# Mutating a nanobody against a Bacillaceae DUF2004 protein

The starting design is a 120-residue nanobody that rests all three CDR loops on a DUF2004 domain-containing protein from Bacillaceae. All structures and binding effects described here are inferred by computation, not measured.

Target: MEEFVEWFVHMMKSKFGVEVQPERIGSESTELYHDEIDEALIPPNHLEKLPDPLLFQTLIYIDEEENEWIAGIVINEFSKEWLYIVWLKNGEAVSYSFLD

Starting nanobody: QVQLVESGGALVQPGGSLRLSCAASGRTVRSLYMRWYRQAPGKEREWVAYIRAGVDYTLYEDSVKGRFTISRDDARNTVYLQMNSLKPEDTAVYYCAAQLPFASPEGAYWGQGTQVTVSS

Predicted complex (target, then binder):
């Protein structure tokens, strides 16, 4: 958990210019099946290359302006490789990264 | 899949209190965005309260602020709506809804509803 929180703190500052309080970051593991995913977040041709269900490590933060920031990291359950990253602000995708 | 079962609806006098429960199965409530809605006869369903996945962040519709409290009990996998200072206009069927982060907007899970009636 420390690894994901440290990454989130770094990325919020470097990518979005937002300073975060690490102790207020929520972090949970979730499973999401391919037929449950919002297709706007993962293109279908990339989705078929990802595990089913998707294992998300999800990080959530509410900033001082009450914006909700969420990072979703799709992780290979066995290798622990990070396969895909999506960022949401107030429920809208603001960044995507497909990782090799 | 997530299944939600509401309970606790009752007839109560104005000024009274009531606690609604939303028991979840299939997923832990901590991993879900959980919301309460209500629908009065002849009216559209309206949002009442929200508790976020993963953190203790809550939001309320203006007319219930200070009177209603949403909470989560991870051990019982249940979300509650504590309703105080009830008014006749709070009369409605109350629904809980669950949404997974990153899921399709159409993919919310709904309970069957529980009737709350505030009357003398």
């Amino acid at each position: 958990m420390e690894e994901f929180v440290e990454w989130f703190v770094h990325m919020m500052k470097s990518k979005f210019g937002v300073e975060v309080q690490p102790e207020r970051i929520g972090s949970e593991s979730t499973e999401l099946y391919h037929d449950e995913i919002d297709e706007a977040l993962i293109p279908p041709n990339h989705l078929e290359k990802l595990p089913d269900p998707l294992l998300f490590q999800t990080l959530i933060y509410i900033d001082e302006e009450e914006n909700e920031w969420i990072a979703g990291i799709v992780i290979n359950e066995f290798s622990k490789e990070w396969l895909y990253i999506v960022w949401l602000k107030n429920g809208e995708a603001v960044s995507y990264s497909f990782l090799d | 899949q997530v299944q939600l079962v509401e309970s606790g609806g009752a007839l109560v006098q104005p000024g009274g209190s009531l606690r609604l429960s939303c028991a979840a199965s299939g997923r832990t409530v901590r991993s879900l965005y959980m919301r309460w809605y209500r629908q009065a006869p002849g009216k559209e369903r309206e949002w009442v309260a929200y508790i976020r996945a993963g953190v203790d962040y809550t939001l309320y519709e203006d007319s219930v602020k200070g009177r209603f409290t949403i909470s989560r009990d991870d051990a019982r996998n249940t979300v509650y709506l504590q309703m105080n200072s009830l008014k006749p206009e709070d009369t409605a069927v109350y629904y809980c809804a669950a949404q997974l982060p990153f899921a399709s907007p159409e993919g919310a899970y709904w309970g069957q509803g529980t009737q709350v009636t505030v009357s003398s």

Numbering is sequential along each chain, not by an antibody scheme. In CDR3, Phe102 occupies a largely hydrophobic target pocket and Leu100 lies against target Leu32. The backbones of binder Phe102 and Ser104 hydrogen-bond to those of target Asp38 and Glu36. In CDR2, Val55 and Tyr57 cover target Ile60 and Ile62. Binder Arg27, Arg30 and Arg52 form salt bridges with target Glu36, Glu28 and Glu68, respectively.

Each step mutates the parent, meaning the best design so far, and is compared with it.

## Step 1: glycine 54 to proline

Binder Gly54, which grazes target Gly26 and Glu28, becomes proline. Predicted binding is essentially unchanged, and the parent stays. Proline rests against target Gly26, apparently adding too little to matter.

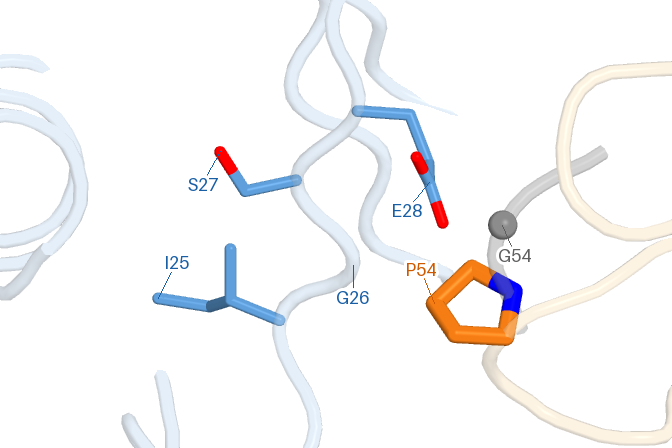
Glycine 54 to proline beside target Ile25, Gly26, Ser27 and Glu28, with the old side chain gray, the new one orange and target residues blue. Each close-up shows one of several predicted models, with close polar atoms joined by dashes; the text counts only contacts that most of the models share.

## Step 2: arginine 30 to asparagine, tyrosine 109 to histidine

Asparagine replaces binder Arg30, which pairs with target Glu28, and histidine replaces Tyr109, which hydrogen-bonds to target Glu36. Together they are expected to hurt and are dropped. No reliable pose emerges, so lost polar contacts are only a possible cause.

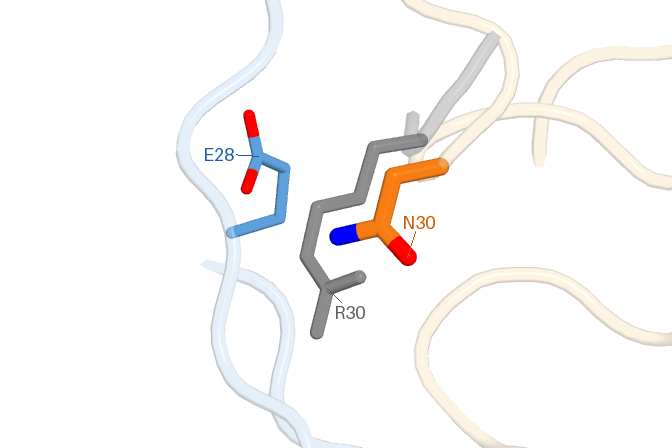
Arginine 30 to asparagine, with target Glu28.

## Step 3: tyrosine 57 to lysine, alanine 103 to arginine

Binder Tyr57, lying on target Ile62, becomes lysine, while Ala103, brushing target Leu32 and residues 36 to 38, becomes arginine. Predicted binding holds level, and neither is kept. Lysine and arginine form salt bridges with target Glu66 and Glu36, respectively, perhaps offset by losing Tyr57's packing and binder Tyr109's hydrogen bond.

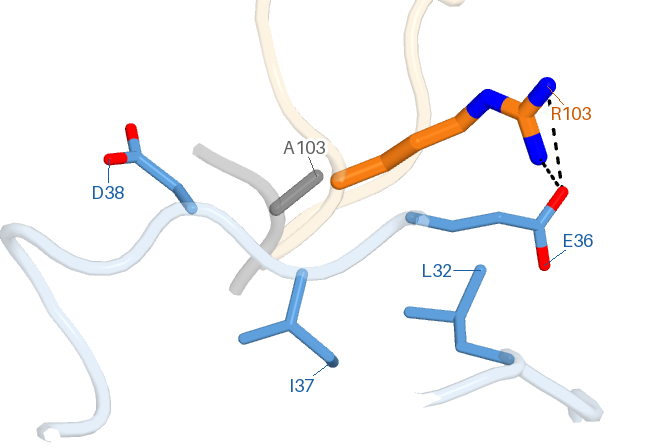
Alanine 103 to arginine, with target Leu32, Glu36, Ile37 and Asp38.

## Step 4: valine 55 to serine, phenylalanine 102 to threonine

Serine replaces binder Val55, which covers target Ile60, and threonine replaces Phe102, whose pocket includes target Phe56, Ile70, Val86 and Leu88. The variant is a far poorer predicted binder and cannot be placed with confidence. Small polar side chains probably sacrifice hydrophobic burial, though neither mutation is isolated.

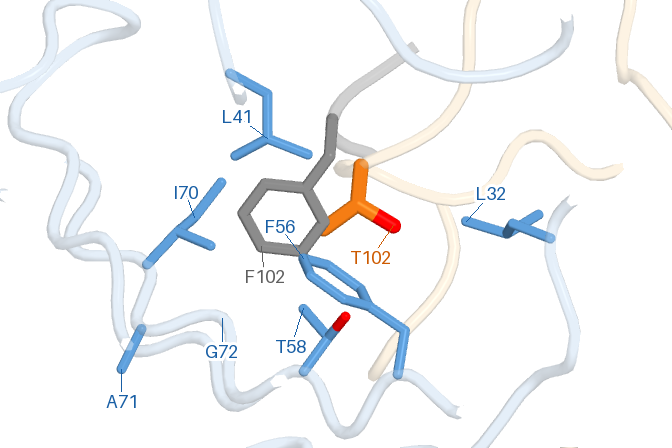
Phenylalanine 102 to threonine, with target residues including Leu41, Phe56 and Ile70.

## Step 5: leucine 100 to glycine

Binder Leu100, which leans on target Leu32, is cut back to glycine. This is predicted to diminish binding. Glycine keeps no stable contact, and its flexibility may also loosen CDR3.

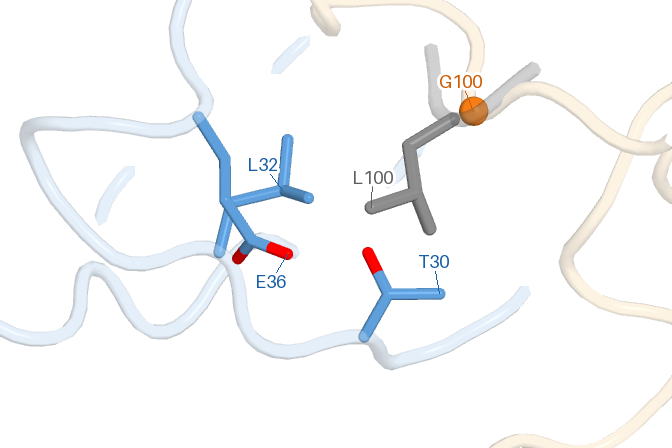
Leucine 100 to glycine, with target Thr30, Leu32 and Glu36.

## Step 6: tyrosine 33 to arginine

Arginine replaces Tyr33 of CDR1, which lightly contacts target Ile60, Glu68 and Ile70. The mutation is expected to hurt. Arginine forms a salt bridge with target Glu68, which may not repay the cost of stripping water from charges beside a hydrophobic patch.

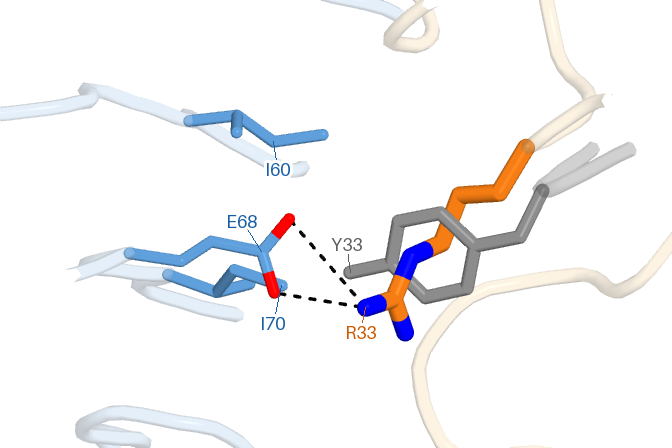
Tyrosine 33 to arginine, with target Ile60, Glu68 and Ile70.

## Step 7: glycine 54 to arginine, alanine 103 to tryptophan

Binder Gly54, near target Gly26 and Glu28, becomes arginine, and Ala103, near target Leu32 and Asp38, becomes tryptophan. The pair is predicted to diminish binding sharply, leaving the starting design as parent. Without a dependable pose, crowding by either large side chain remains conjecture.

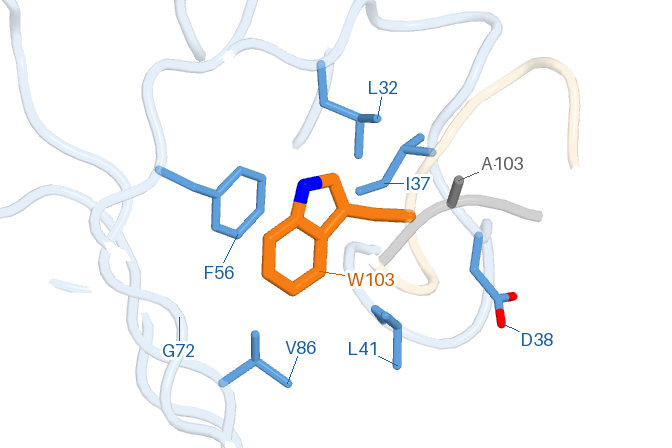
Alanine 103 to tryptophan, overlaid on the parent's pose, with target residues including Leu32, Ile37 and Leu41.

## Step 8: valine 55 to isoleucine, glycine 107 to tyrosine

Binder Val55, on target Ile60, becomes isoleucine, and Gly107 of CDR3, which has no lasting contact, becomes tyrosine. The result is a better predicted binder and becomes the parent. Ile55 spans target Ile60 and Ile62, while Tyr107 lies against the target's helical Asp35 and Glu36. Added packing at either site could explain the gain.

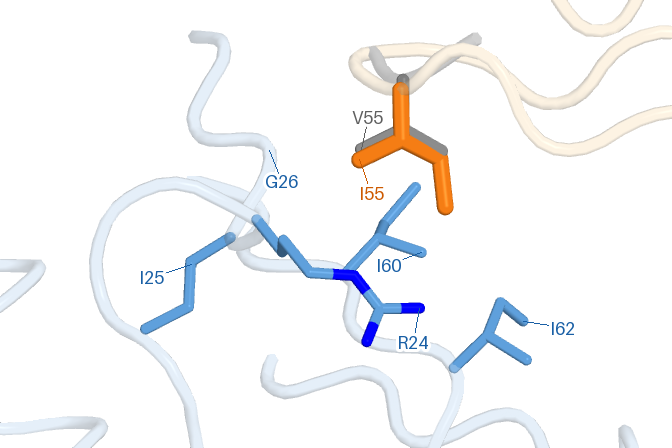
Valine 55 to isoleucine, with target residues including Ile60 and Ile62.

## Step 9: phenylalanine 102 to tyrosine

Binder Phe102, enclosed by target residues including Phe56, Ile70 and Leu88, gains a hydroxyl group. This is expected to hurt. Tyrosine stays in the pocket and hydrogen-bonds to target Thr58, but burying a polar group there probably costs more than the bond returns.

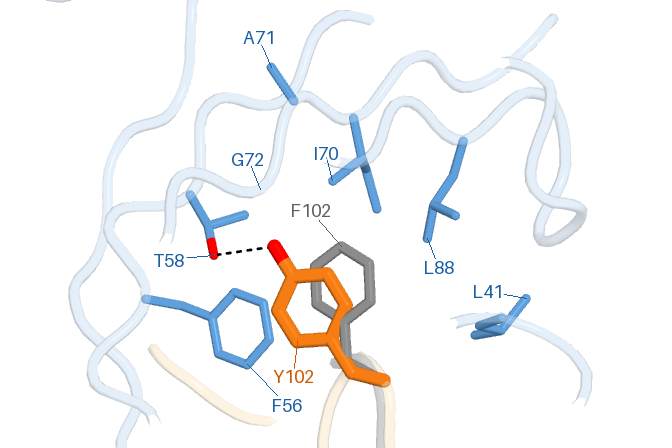
Phenylalanine 102 to tyrosine, with target residues including Phe56, Thr58 and Ile70.

## Step 10: arginine 52 to serine

Serine replaces binder Arg52, the salt-bridge partner of target Glu68. The mutation is predicted to boost binding greatly and is carried forward. Serine only skims target Ile60 and Glu68, but binder Tyr33 now hydrogen-bonds to that glutamate. Removing the long, charged side chain may let its neighbours settle into a better fit.

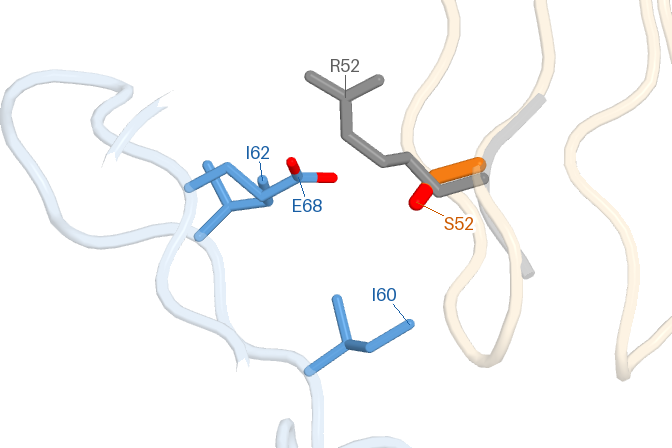
Arginine 52 to serine, with target Ile60, Ile62 and Glu68.

## Step 11: tyrosine 107 to leucine

Binder Tyr107, which covers target Asp35 and Glu36 and here bonds to the Asp35 backbone, becomes leucine. The variant is a comparable predicted binder, so tyrosine stays. Leucine still touches target Glu36, and binder Pro105 meets target Asp38, suggesting that the hydrogen bond is dispensable.

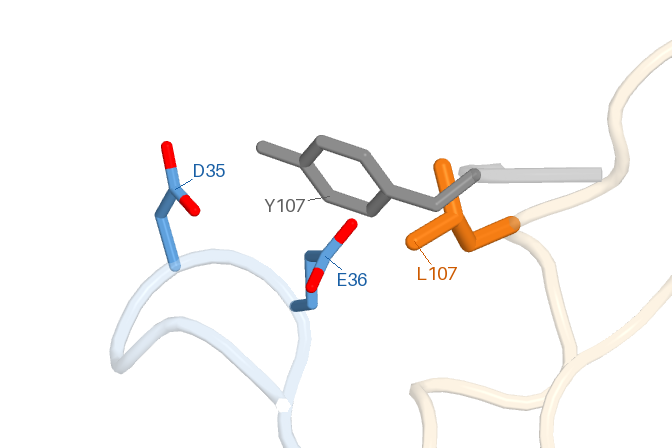
Tyrosine 107 to leucine, with target Asp35 and Glu36.

## Step 12: glycine 54 to asparagine

Asparagine replaces binder Gly54, still in marginal contact with target Gly26 and Glu28. It is expected to help and joins the parent. Asn54 hydrogen-bonds to the backbones of target Gly26 and Thr58 and fits against Gly26, Glu28 and Ile60, while binder Ser31 reaches target Glu28. The short amide probably fastens CDR2 to these strands.

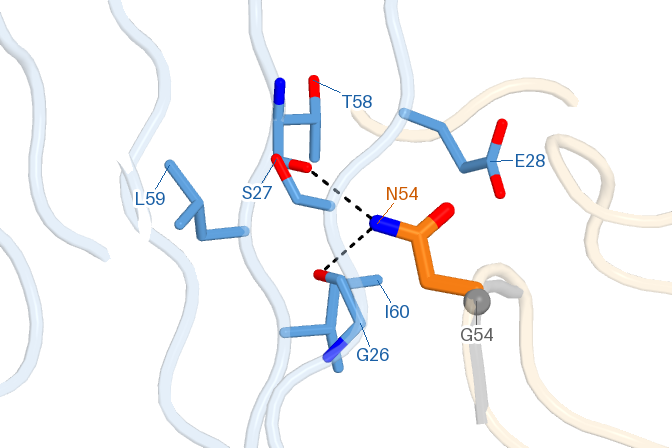
Glycine 54 to asparagine, with target residues including Gly26, Glu28 and Thr58.

## Step 13: proline 105 to glutamine

Binder Pro105, which just reaches target Asp38, becomes glutamine. This yields a much poorer predicted binder. Glutamine finds no consistent partner, but the contacts do not explain so large a loss. Proline's rigid ring may hold CDR3 in shape.

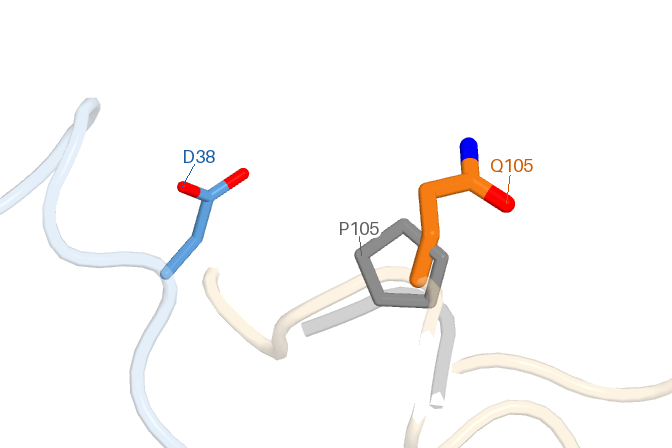
Proline 105 to glutamine, with target Asp38.

## Step 14: leucine 100 to lysine

Lysine replaces binder Leu100, now resting on target Thr30 and Leu32. The mutation is expected to hurt badly. Lysine keeps the Leu32 contact, pairs with target Glu36 and bonds to the target's Glu31 backbone. However, binder Arg27 loses its bond to that backbone, and binder Tyr33 its bond to target Glu68, so the new charge seems to disturb CDR1.

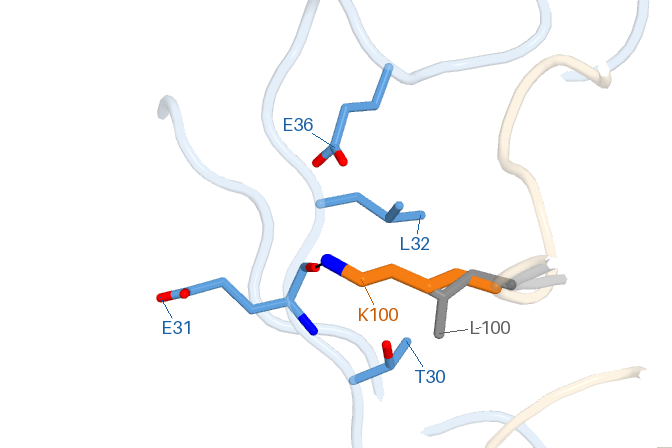
Leucine 100 to lysine, with target Thr30, Glu31, Leu32 and Glu36.

## Step 15: alanine 53 to valine

Binder Ala53, in glancing contact with target Ile60, becomes valine. This is predicted to diminish binding severely. Valine scarcely engages target Glu28 and Ile60, while binder Asn54 trades its bonds to the target backbone at Gly26 and Thr58 for one at Ser27. The branched side chain probably shifts CDR2.

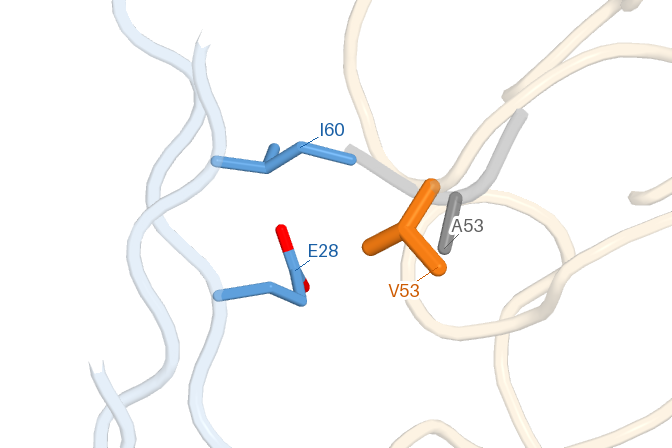
Alanine 53 to valine, with target Glu28 and Ile60.

## Step 16: asparagine 54 to leucine

Leucine replaces binder Asn54, which bonds to the backbones of target Gly26 and Thr58. A poorer predicted binder results. The similarly sized leucine contacts target Gly26, Ser27, Glu28, Thr58 and Ile60, but its side chain cannot hydrogen-bond, which suggests that the amide matters.

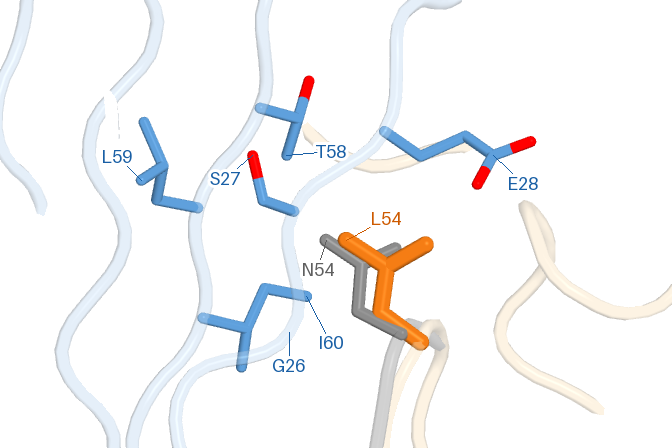
Asparagine 54 to leucine, with target residues including Gly26, Thr58 and Ile60.

## Step 17: isoleucine 55 to tryptophan

Binder Ile55, spanning target Ile60 and Ile62, becomes tryptophan. The mutation is expected to hurt greatly. Tryptophan holds no persistent contact, and binder Asn54 loses its bond to target Gly26 and its packing against Glu28. The ring appears too bulky for this patch.

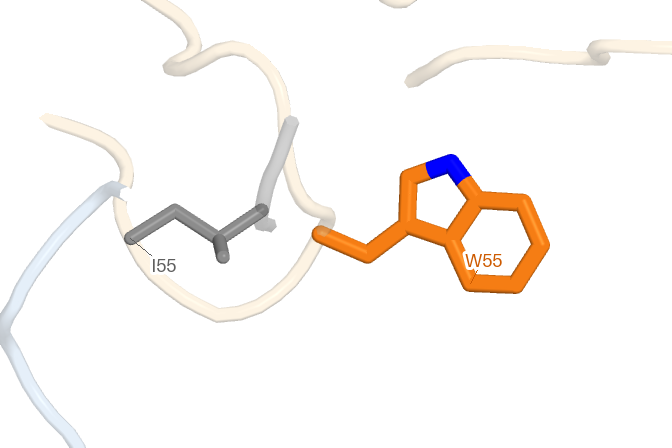
Isoleucine 55 to tryptophan, with the parent overlaid on the new pose and no target residue near enough to draw.

## Step 18: alanine 53 to tryptophan

Tryptophan replaces binder Ala53, which grazes target Ile60. It is predicted to diminish binding. The ring packs broadly over target Glu28, Thr58, Leu59, Ile60 and Ile70, yet binder Asn54 again loses its bonds to target Gly26 and Thr58. The added packing may partly compensate, which would explain a milder loss than with valine.

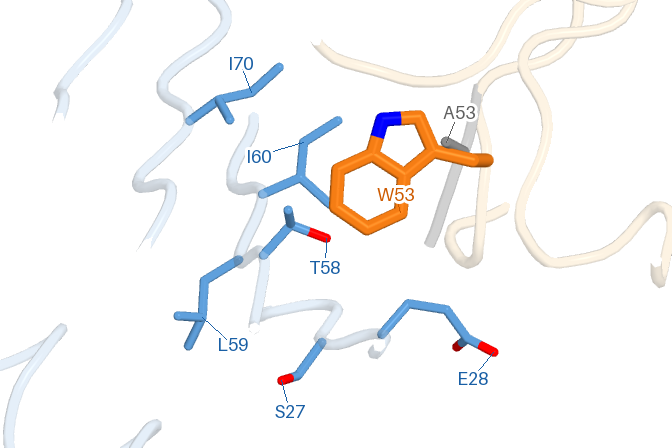
Alanine 53 to tryptophan, with target residues including Glu28, Thr58 and Ile70.

## Step 19: serine 52 to asparagine, phenylalanine 102 to valine

Binder Ser52, skimming target Ile60 and Glu68, becomes asparagine, and the pocket-filling Phe102 becomes valine. The variant is a far poorer predicted binder, with no trustworthy pose. An underfilled pocket is plausible, but the asparagine may also contribute.

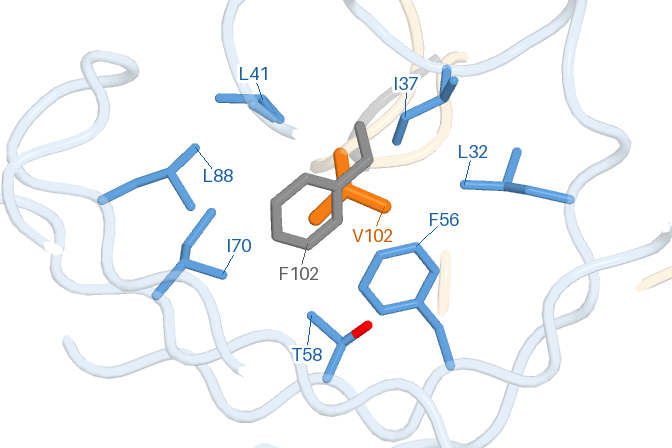
Phenylalanine 102 to valine, with target residues including Phe56, Ile70 and Leu88.

## The final design

The best design is the parent established in step 12, a far better predicted binder than the start, with a confidently modelled interface. It carries arginine 52 to serine, glycine 54 to asparagine, valine 55 to isoleucine and glycine 107 to tyrosine.

Final nanobody: QVQLVESGGALVQPGGSLRLSCAASGRTVRSLYMRWYRQAPGKEREWVAYISANIDYTLYEDSVKGRFTISRDDARNTVYLQMNSLKPEDTAVYYCAAQLPFASPEYAYWGQGTQVTVSS

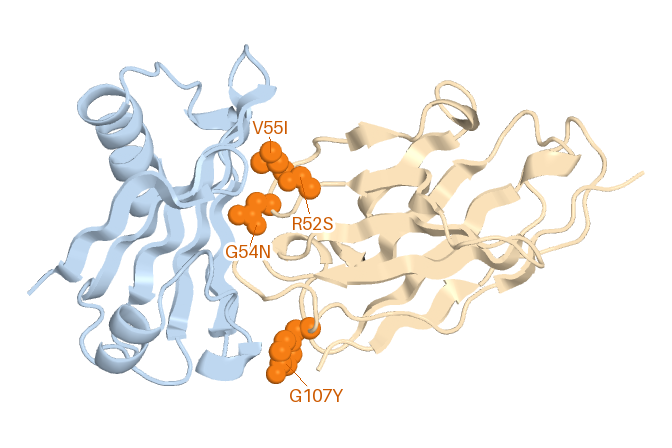
The final complex, with the target pale blue, the binder pale orange and side chains that differ from the start as orange spheres.

## What this target wants from a binder

In CDR3, the predictions favor phenylalanine at 102 for the hydrophobic pocket, where even an added hydroxyl is costly. They also favor leucine at 100 against target Thr30 and Leu32, and proline at 105, probably for loop shape. At binder position 107, tyrosine and leucine serve about equally beside target Glu36.

In CDR2, they favor small residues at 52 and 53 (serine and alanine), asparagine at 54 to bond with the target backbone, and a medium aliphatic side chain such as isoleucine at 55, over target Ile60 and Ile62. In CDR1, Tyr33 is preferred to arginine as a partner for target Glu68.

The predictions argue against enlarging binder position 53, placing tryptophan at 55, or adding positive charge simply because the target is acidic. No mutation that introduces a salt bridge improves predicted binding, and the largest gain comes with removing one. A new contact is best judged together with the neighbouring contacts it displaces.